User: The target is a VRR-NUC domain-containing protein from Acinetobacter.

Target sequence: MTRFKTKIKALDLRDPVLTKTGPKRKRIYDRTERSALGLPPLEDDLQMDVMLECDYIKYKNNPVSKYLHHSPNGGYRGKQEAVRFKKMGTKKGFPDLFLFISNGVFKGLFIEMKSGTNTTTPEQKEMHRLLNEEGYKVVVCYTVQGAINAIKDYLNIKIK

Starting minibinder sequence: MAEELEKNVRELARIAERSGDPETLLQLYESISSQLASAGRFAERRLSGEERERIKDVVLKLQKLVEERIKELKEEVERRARQ

Co-folded model of the target and the binder:
């Protein structure tokens, strides 16, 4: 975690200094730098924002965030760790967020967060189909507000 | 930094237009609008001088185009719903 002690220099964002002496390395941009460069937010950041916003929505005298589960399906893992997770039943294409509240029509709400122009993968499409067949609602959202609106609509909470 | 902002946003829009579905396009452009707003806030809070002004100018320019496209897509979605 690095605080801004100095002004971010736009010119440094194109500096190839790390490509000279080893494996090619891409500069890692923080969240605010990504915005200034016109790069889409990371999906992890969108998920964190949705979870944070859900602290401020109430359901049965609790914040909705208490009923919103993040499935750690993404992220890089070493080969041996990936094999272990697969053997334990981690499902490729499983949605990022699960609201485990029944609304009388659906058993729960799954939310797939997407950033930029990323599209639903074949594994995700198949998983979404299976979840729908089993009585869950699945939505794909590209913005934090879109996900919050989907949650509020699912829970019959007035939007505004 | 301003040149990269414009290049990357235009690239996102170009790729988004391949979708062909107005409802999906509307979501994608709303996401781009949100990104531009964030870029403007970054420039206001973290940058100064010419770079701040260049970023703000690009954000204003691109937001106008994006908002225009969003209006077109909303009209298209409404038109299809009435048919």
């Amino acid at each position: 975690m690095t605080r801004f002690k100095t002004k971010i220099k736009a010119l440094d964002l194109r500096d190839p200094v790390l490509t000279k002496t080893g494996p090619k390395r891409k500069r890692i941009y923080d969240r605010t730098e990504r915005s200034a460069l016109g790069l889409p937010p990371l999906e992890d950041d969108l998920q964190m924002d949705v979870m944070l916003e859900c602290d401020y929505i109430k359901y049965k005298n609790n914040p909705v965030s208490k009923y919103l589960h993040h499935s750690p399906n993404g992220g890089y893992r070493g080969k041996q760790e990936a094999v272990r997770f697969k053997k334990m039943g981690t499902k490729k294409g499983f949605p990022d967020l699960f609201l485990f509240i029944s609304n009388g029509v659906f058993k729960g709400l799954f939310i797939e967060m997407k950033s930029g122009t990323n599209t639903t993968t074949p594994e995700q499409k198949e998983m979404h189909r299976l979840l729908n067949e089993e009585g869950y609602k699945v939505v794909v959202c590209y913005t934090v507000q879109g996900a919050i609106n989907a949650i509020k609509d699912y829970l019959n909470i007035k939007i505004k | 930094m301003a040149e990269e902002l414009e290049k990357n946003v235009r690239e996102l829009a170009r790729i988004a237009e391949r979708s062909g579905d107005p409802e999906t396009l509307l979501q994608l452009y709303e996401s781009i609008s949100s990104q531009l707003a964030s870029a403007g806030r970054f420039a206001e809070r973290r940058l100064s001088g010419e770079e701040r002004e260049r970023i703000k100018d690009v954000v204003l320019k691109l937001q106008k185009l994006v908002e225009e496209r969003i209006k077109e897509l909303k009209e298209e979605v409404e038109r299809r719903a009435r048919q």

Advisor: Every structure and binding change discussed here is a computational prediction, not an experimental observation.

User: Is weaker binding predicted with alanine in place of the binder's Leu12?

Advisor: Yes, weaker binding is predicted, so the starting design remains the parent, the design each step builds on. Alanine shortens a hydrophobic side chain in helix 1, but neither version docks reliably, so contacts cannot explain the loss.

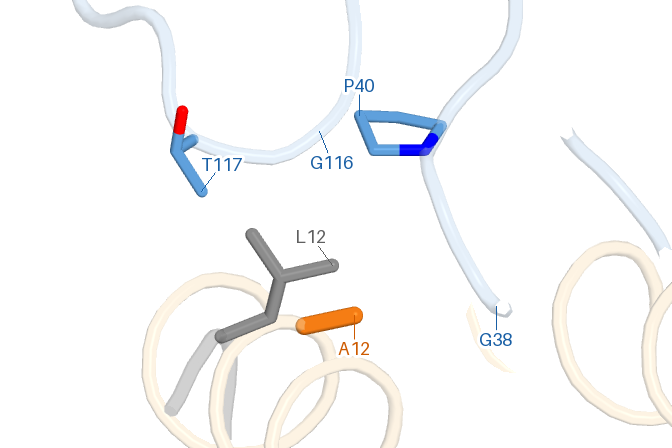
Alanine (orange) in place of Leu12 (gray), with target Gly38, Pro40, Gly116 and Thr117 in blue. The close-ups each come from a single predicted structure, whose polar contacts are dashed; the discussion ignores those that don't recur across predictions.

User: Does the binder lose or gain predicted affinity with asparagine in place of Leu5 and valine in place of Leu12?

Advisor: It loses predicted affinity, and both leucines stay. Helix 1 gives up hydrophobic surface at both positions, but with no dependable binding geometry and two simultaneous substitutions, the cause is unclear.

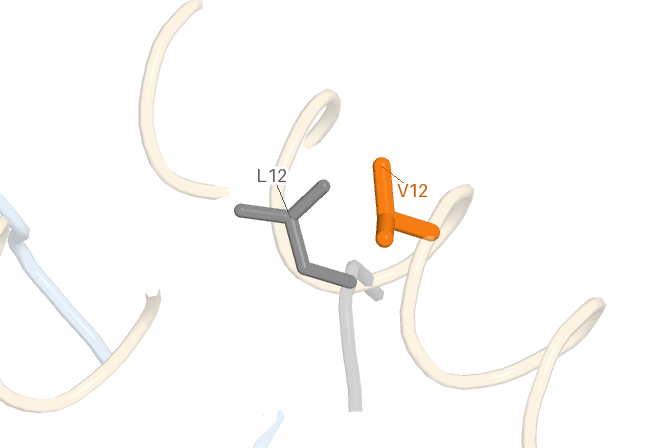
Valine in place of Leu12, with no target residue near enough to draw.

User: Would asparagine in place of Leu47 be expected to compromise the binder's hold?

Advisor: Yes, a weaker hold is predicted, and the parent stands. This loop position becomes polar, but neither design settles convincingly on the target, leaving no contacts to interpret.

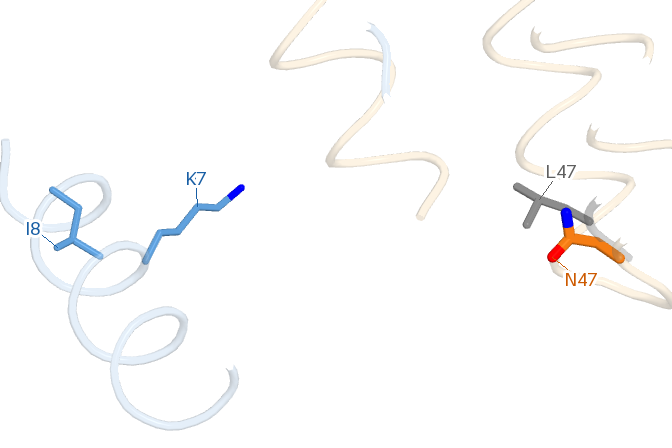
Asparagine in place of Leu47, with target Lys7 and Ile8.

User: Is it true that methionine in place of Gln27 gives poorer predicted binding than the parent?

Advisor: Yes, by prediction, so glutamine stays. Methionine removes a hydrogen-bonding amide from helix 2, though the binder's placement is too uncertain to identify a lost partner.

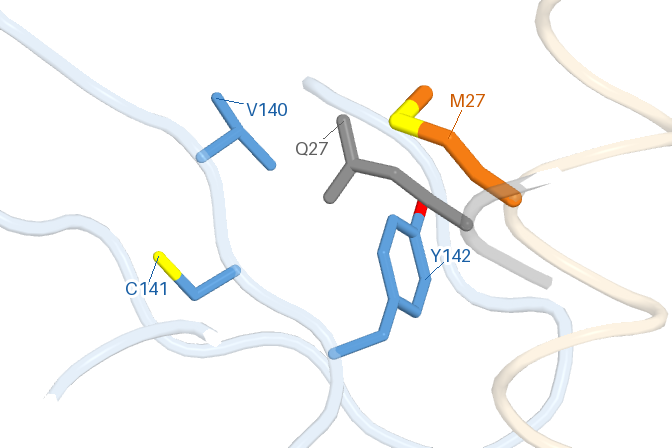
Methionine in place of Gln27, with target Val140, Cys141 and Tyr142.

User: Evaluate arginine in place of Leu5 together with glutamate in place of Ser48.

Advisor: The pair is predicted to underperform the parent and is dropped. It adds charges to helix 1 and a loop, and again there is no trustworthy interface to explain the result.

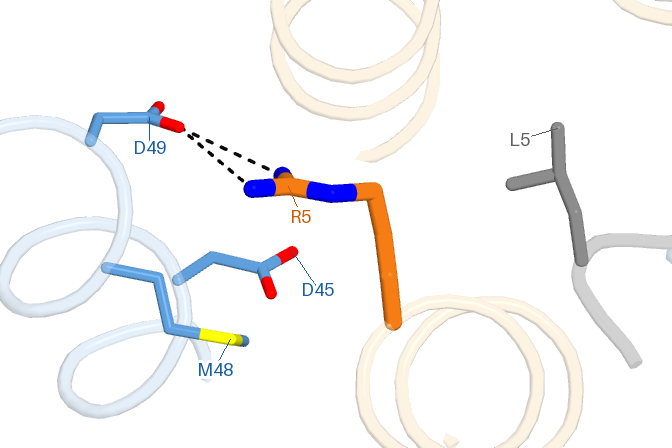
Arginine in place of Leu5, with target Asp45, Met48 and Asp49.

User: Is predicted binding gained or reduced with asparagine in place of Gln35 and tyrosine in place of Ile55?

Advisor: Predicted binding is gained, and this becomes the parent. The binder now takes up a defined position. Tyr55, in helix 3, hydrogen-bonds to the backbone of target Ala36, while Asn35, in helix 2, only grazes target Leu39, Pro40 and Pro41. Tyrosine offers a hydroxyl that isoleucine lacks and may help anchor the binder, but this step cannot separate the two substitutions.

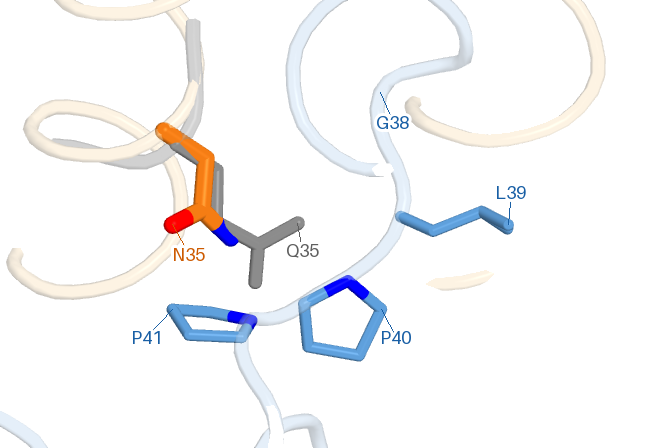
Asparagine in place of Gln35, with target Leu39, Pro40 and Pro41.

User: Would weaker binding be expected with tryptophan in place of Phe42?

Advisor: No, comparable binding is expected, and phenylalanine stays. Either ring rests against target Thr32 and Ala36 from helix 2, although the binder shifts. The larger ring finds no new partner, suggesting that phenylalanine already covers this helical patch.

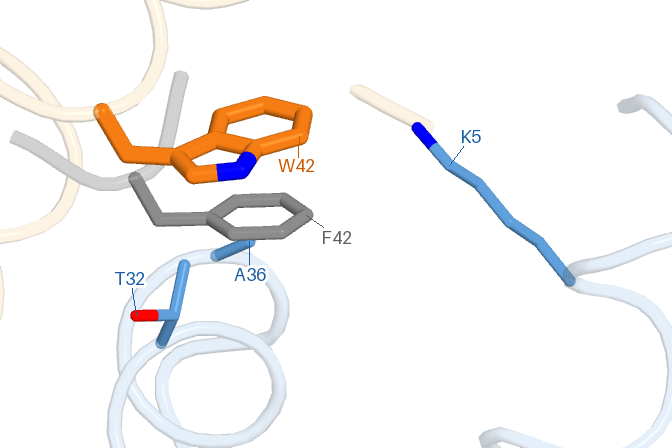
Tryptophan in place of Phe42, with target Lys5, Thr32 and Ala36.

User: Does phenylalanine in place of Gln27 lower or raise the computed affinity?

Advisor: The variant loses a great deal of predicted affinity and is discarded. In the parent, Gln27 hydrogen-bonds to the backbone of target Val140 and lies against Tyr142. With phenylalanine, the binder no longer docks reliably. The ring cannot supply that hydrogen bond, and neither could the earlier methionine, so the amide probably matters.

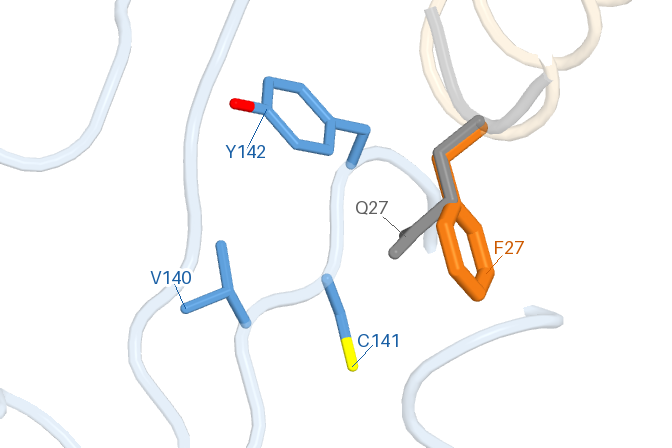
Phenylalanine in place of Gln27, with target Val140, Cys141 and Tyr142.

User: Would alanine in place of Ser31 compromise the modelled hold?

Advisor: Unlikely; the hold is predicted to tighten, and Ala31 joins the parent. Serine, in helix 2, only brushes target Tyr142 and Thr143, whereas alanine sits against Tyr142 as the binder repositions. A small nonpolar side chain plausibly suits that aromatic surface better than a hydroxyl, which is costly to remove from water.

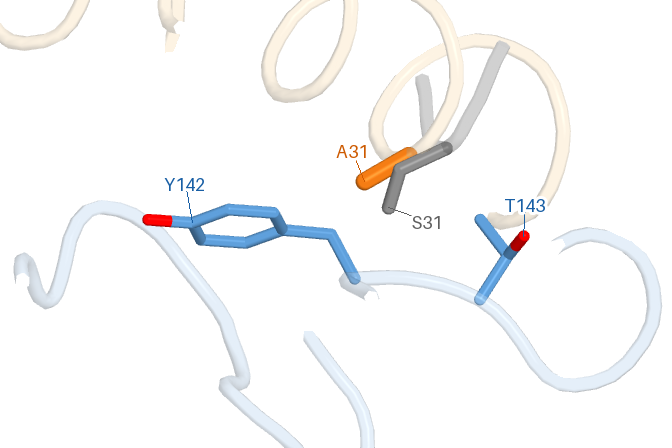
Alanine in place of Ser31, with target Tyr142 and Thr143.

User: Is it true that predicted binding is poorer with valine in place of Asn8 and isoleucine in place of Gln27?

Advisor: Yes, it is predicted to be far poorer, so neither is kept. Asn8, in helix 1, hydrogen-bonds to the backbone of target Leu37 and leans on Leu39, while Gln27 engages target Val140 and Tyr142. The variant has no credible placement. Losing both amides is a likely reason, though the share due to Asn8 is unknown.

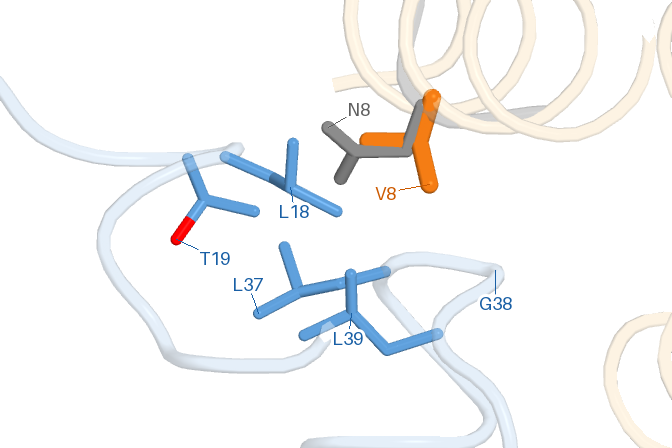
Valine in place of Asn8, with target Leu37, Gly38 and Leu39.

User: Evaluate aspartate in place of Ala31 together with isoleucine in place of Tyr55.

Advisor: The pair is predicted to underperform the parent by a wide margin and is rejected. The parent has Ala31 against target Tyr142, and Tyr55 both packing and hydrogen-bonding at target Ala36; the variant finds no dependable position. A charge beside the target's ring, the loss of the binder's tyrosine, or both could be responsible.

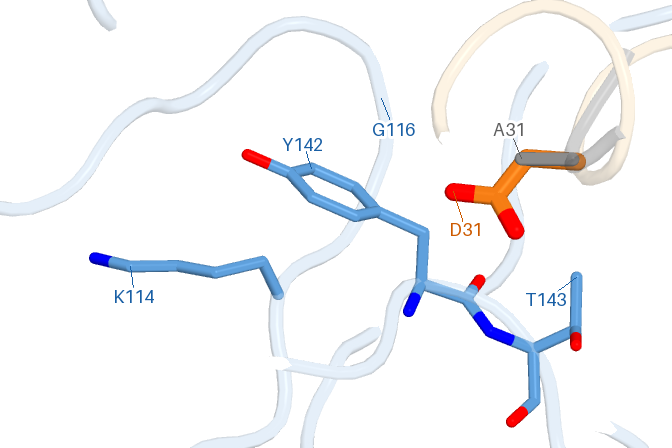
Aspartate in place of Ala31, with target Lys114, Gly116, Tyr142 and Thr143.

User: Is modelled binding gained or reduced with lysine in place of Ile15 and isoleucine in place of Ser19?

Advisor: Gained, in the prediction, and both carry forward. In helix 1, Ile15 packs against target Thr117, which lysine only skims. In the loop, Ser19 has no consistent partner, while isoleucine just reaches target Thr119. The binder's Leu12 also trades target Pro40 for Gly116. These small rearrangements do not clearly explain the gain or show which substitution earns it.

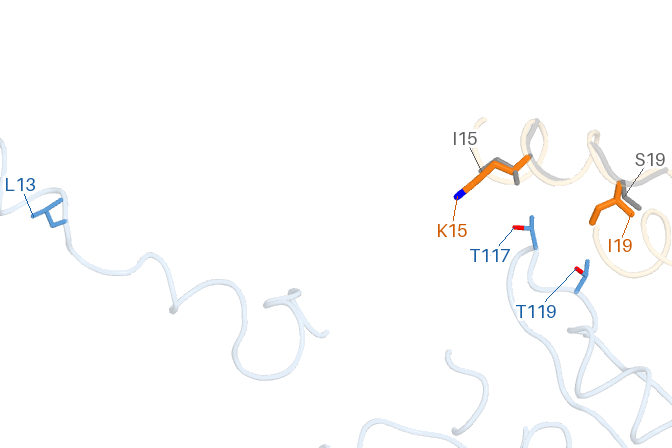
Lysine in place of Ile15 and isoleucine in place of Ser19, with target Leu13, Thr117 and Thr119.

User: Is weaker binding expected with glutamine in place of Leu12?

Advisor: No, comparable binding is predicted, and leucine stays. Leucine lies against target Gly116 and Thr117; glutamine instead hydrogen-bonds to the backbone of target Gly38 and rests on Pro40. The binder's Tyr55 also loses its packing against target Ala36. The gains and losses may roughly cancel.

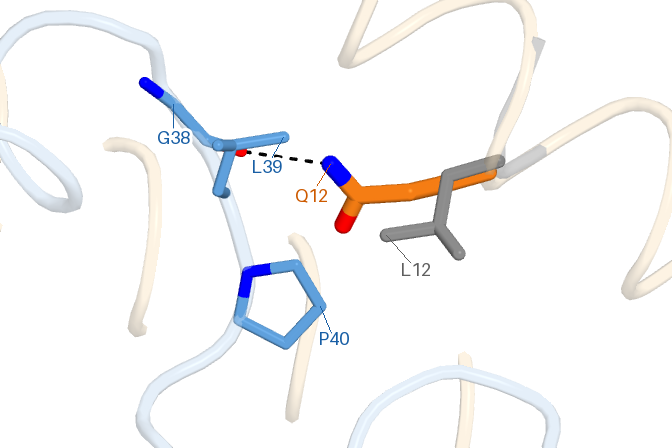
Glutamine in place of Leu12, with target Gly38, Leu39 and Pro40.

User: Does the binder lose or gain computed affinity with isoleucine in place of Leu28?

Advisor: It gains predicted affinity, and Ile28 enters the parent. From helix 2, leucine contacts target Thr117 and Tyr142, while isoleucine keeps only Tyr142. Branching nearer the backbone may fit that ring better, but the contacts alone do not account for the improvement.

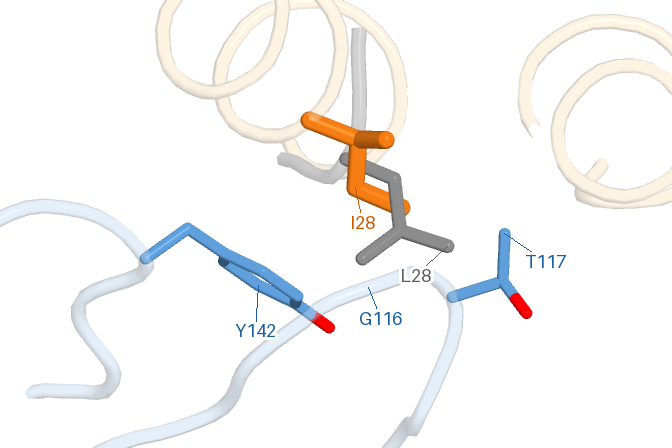
Isoleucine in place of Leu28, with target Gly116, Thr117 and Tyr142.

User: Would phenylalanine in place of Ala39 be expected to compromise the hold?

Advisor: Yes, the modelled hold weakens, so alanine stays. The backbone of Ala39, in helix 2, hydrogen-bonds to target Ser35. With phenylalanine, that bond gives way to packing against target Ala36 and the binder moves. The bulky ring probably prevents the close approach the bond needs.

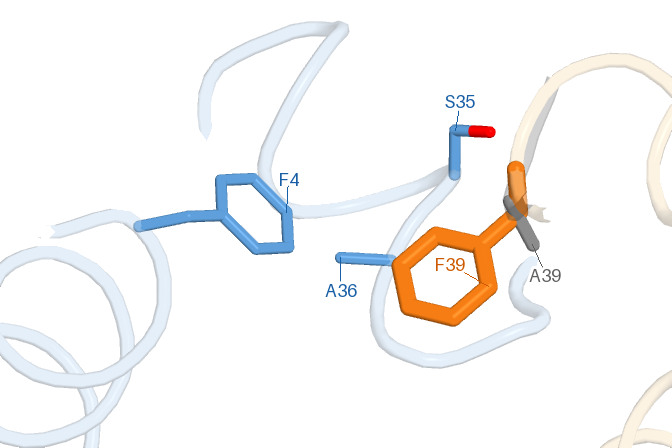
Phenylalanine in place of Ala39, with target Phe4, Ser35 and Ala36.

User: Is it true that aspartate in place of Ser34 gives poorer predicted binding?

Advisor: No, predicted binding is comparable, and the parent is unchanged. Ser34, in helix 2, makes no lasting target contact, and aspartate merely grazes target Thr143. The position seems peripheral enough to tolerate a charge.

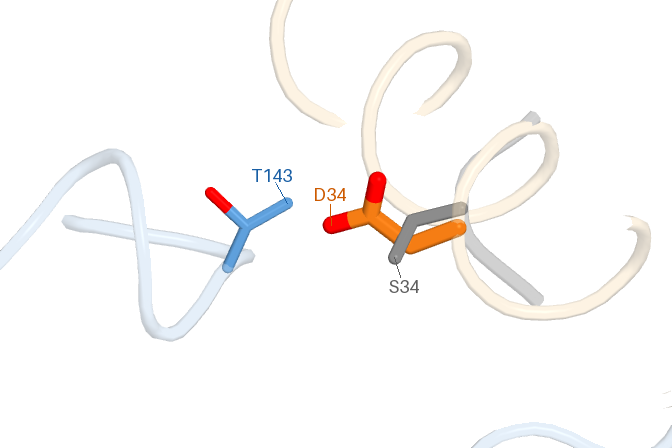
Aspartate in place of Ser34, with target Thr143.

User: Which design is best overall?

Advisor: The best has lysine in place of Ile15, isoleucine in place of both Ser19 and Leu28, alanine in place of Ser31, asparagine in place of Gln35 and tyrosine in place of Ile55. It is predicted to bind far better than the start, with a confidently modelled interface.

Its sequence: MAEELEKNVRELARKAERIGDPETLLQIYEAISSNLASAGRFAERRLSGEERERYKDVVLKLQKLVEERIKELKEEVERRARQ

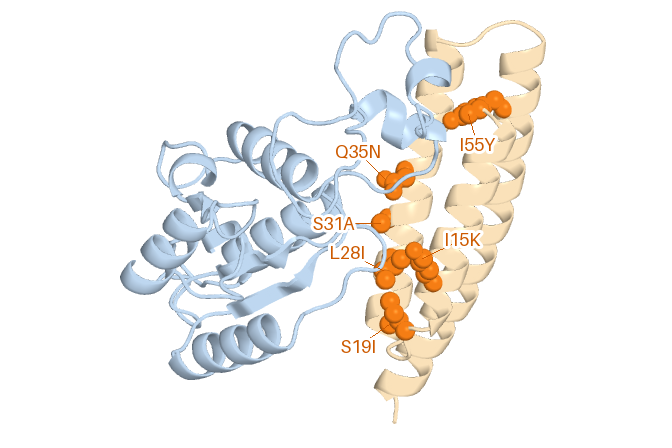
The final complex, with the target pale blue, the binder pale orange and side chains that differ from the start as orange spheres.

User: What does this target want from a binder?

Advisor: The predictions favor hydrogen bonds to the target's backbone, combined with close nonpolar packing. The binder's Gln27 bonds to target Val140 and Tyr142 in the final design, and its amide has the strongest support, since every variant replacing it fares worse. Asn8 and Tyr55 bond to target Leu37 and Ala36, respectively, and look worth keeping, although each changes only in paired steps.

Against target Tyr142, the predictions favor isoleucine at binder position 28 and alanine at 31. Along the target helix bearing Thr32, Ser35 and Ala36, they favor a small residue at binder position 39 and accept either phenylalanine or tryptophan at 42. In helix 1, Leu5 contacts target Leu37, and position 12 accepts leucine or glutamine.

They argue against hydrophobic replacements for Gln27, bulk at 39 and alanine at 12. More tentatively, because the evidence comes from paired substitutions, they also disfavor polar or charged residues at 5 and a negative charge at 31.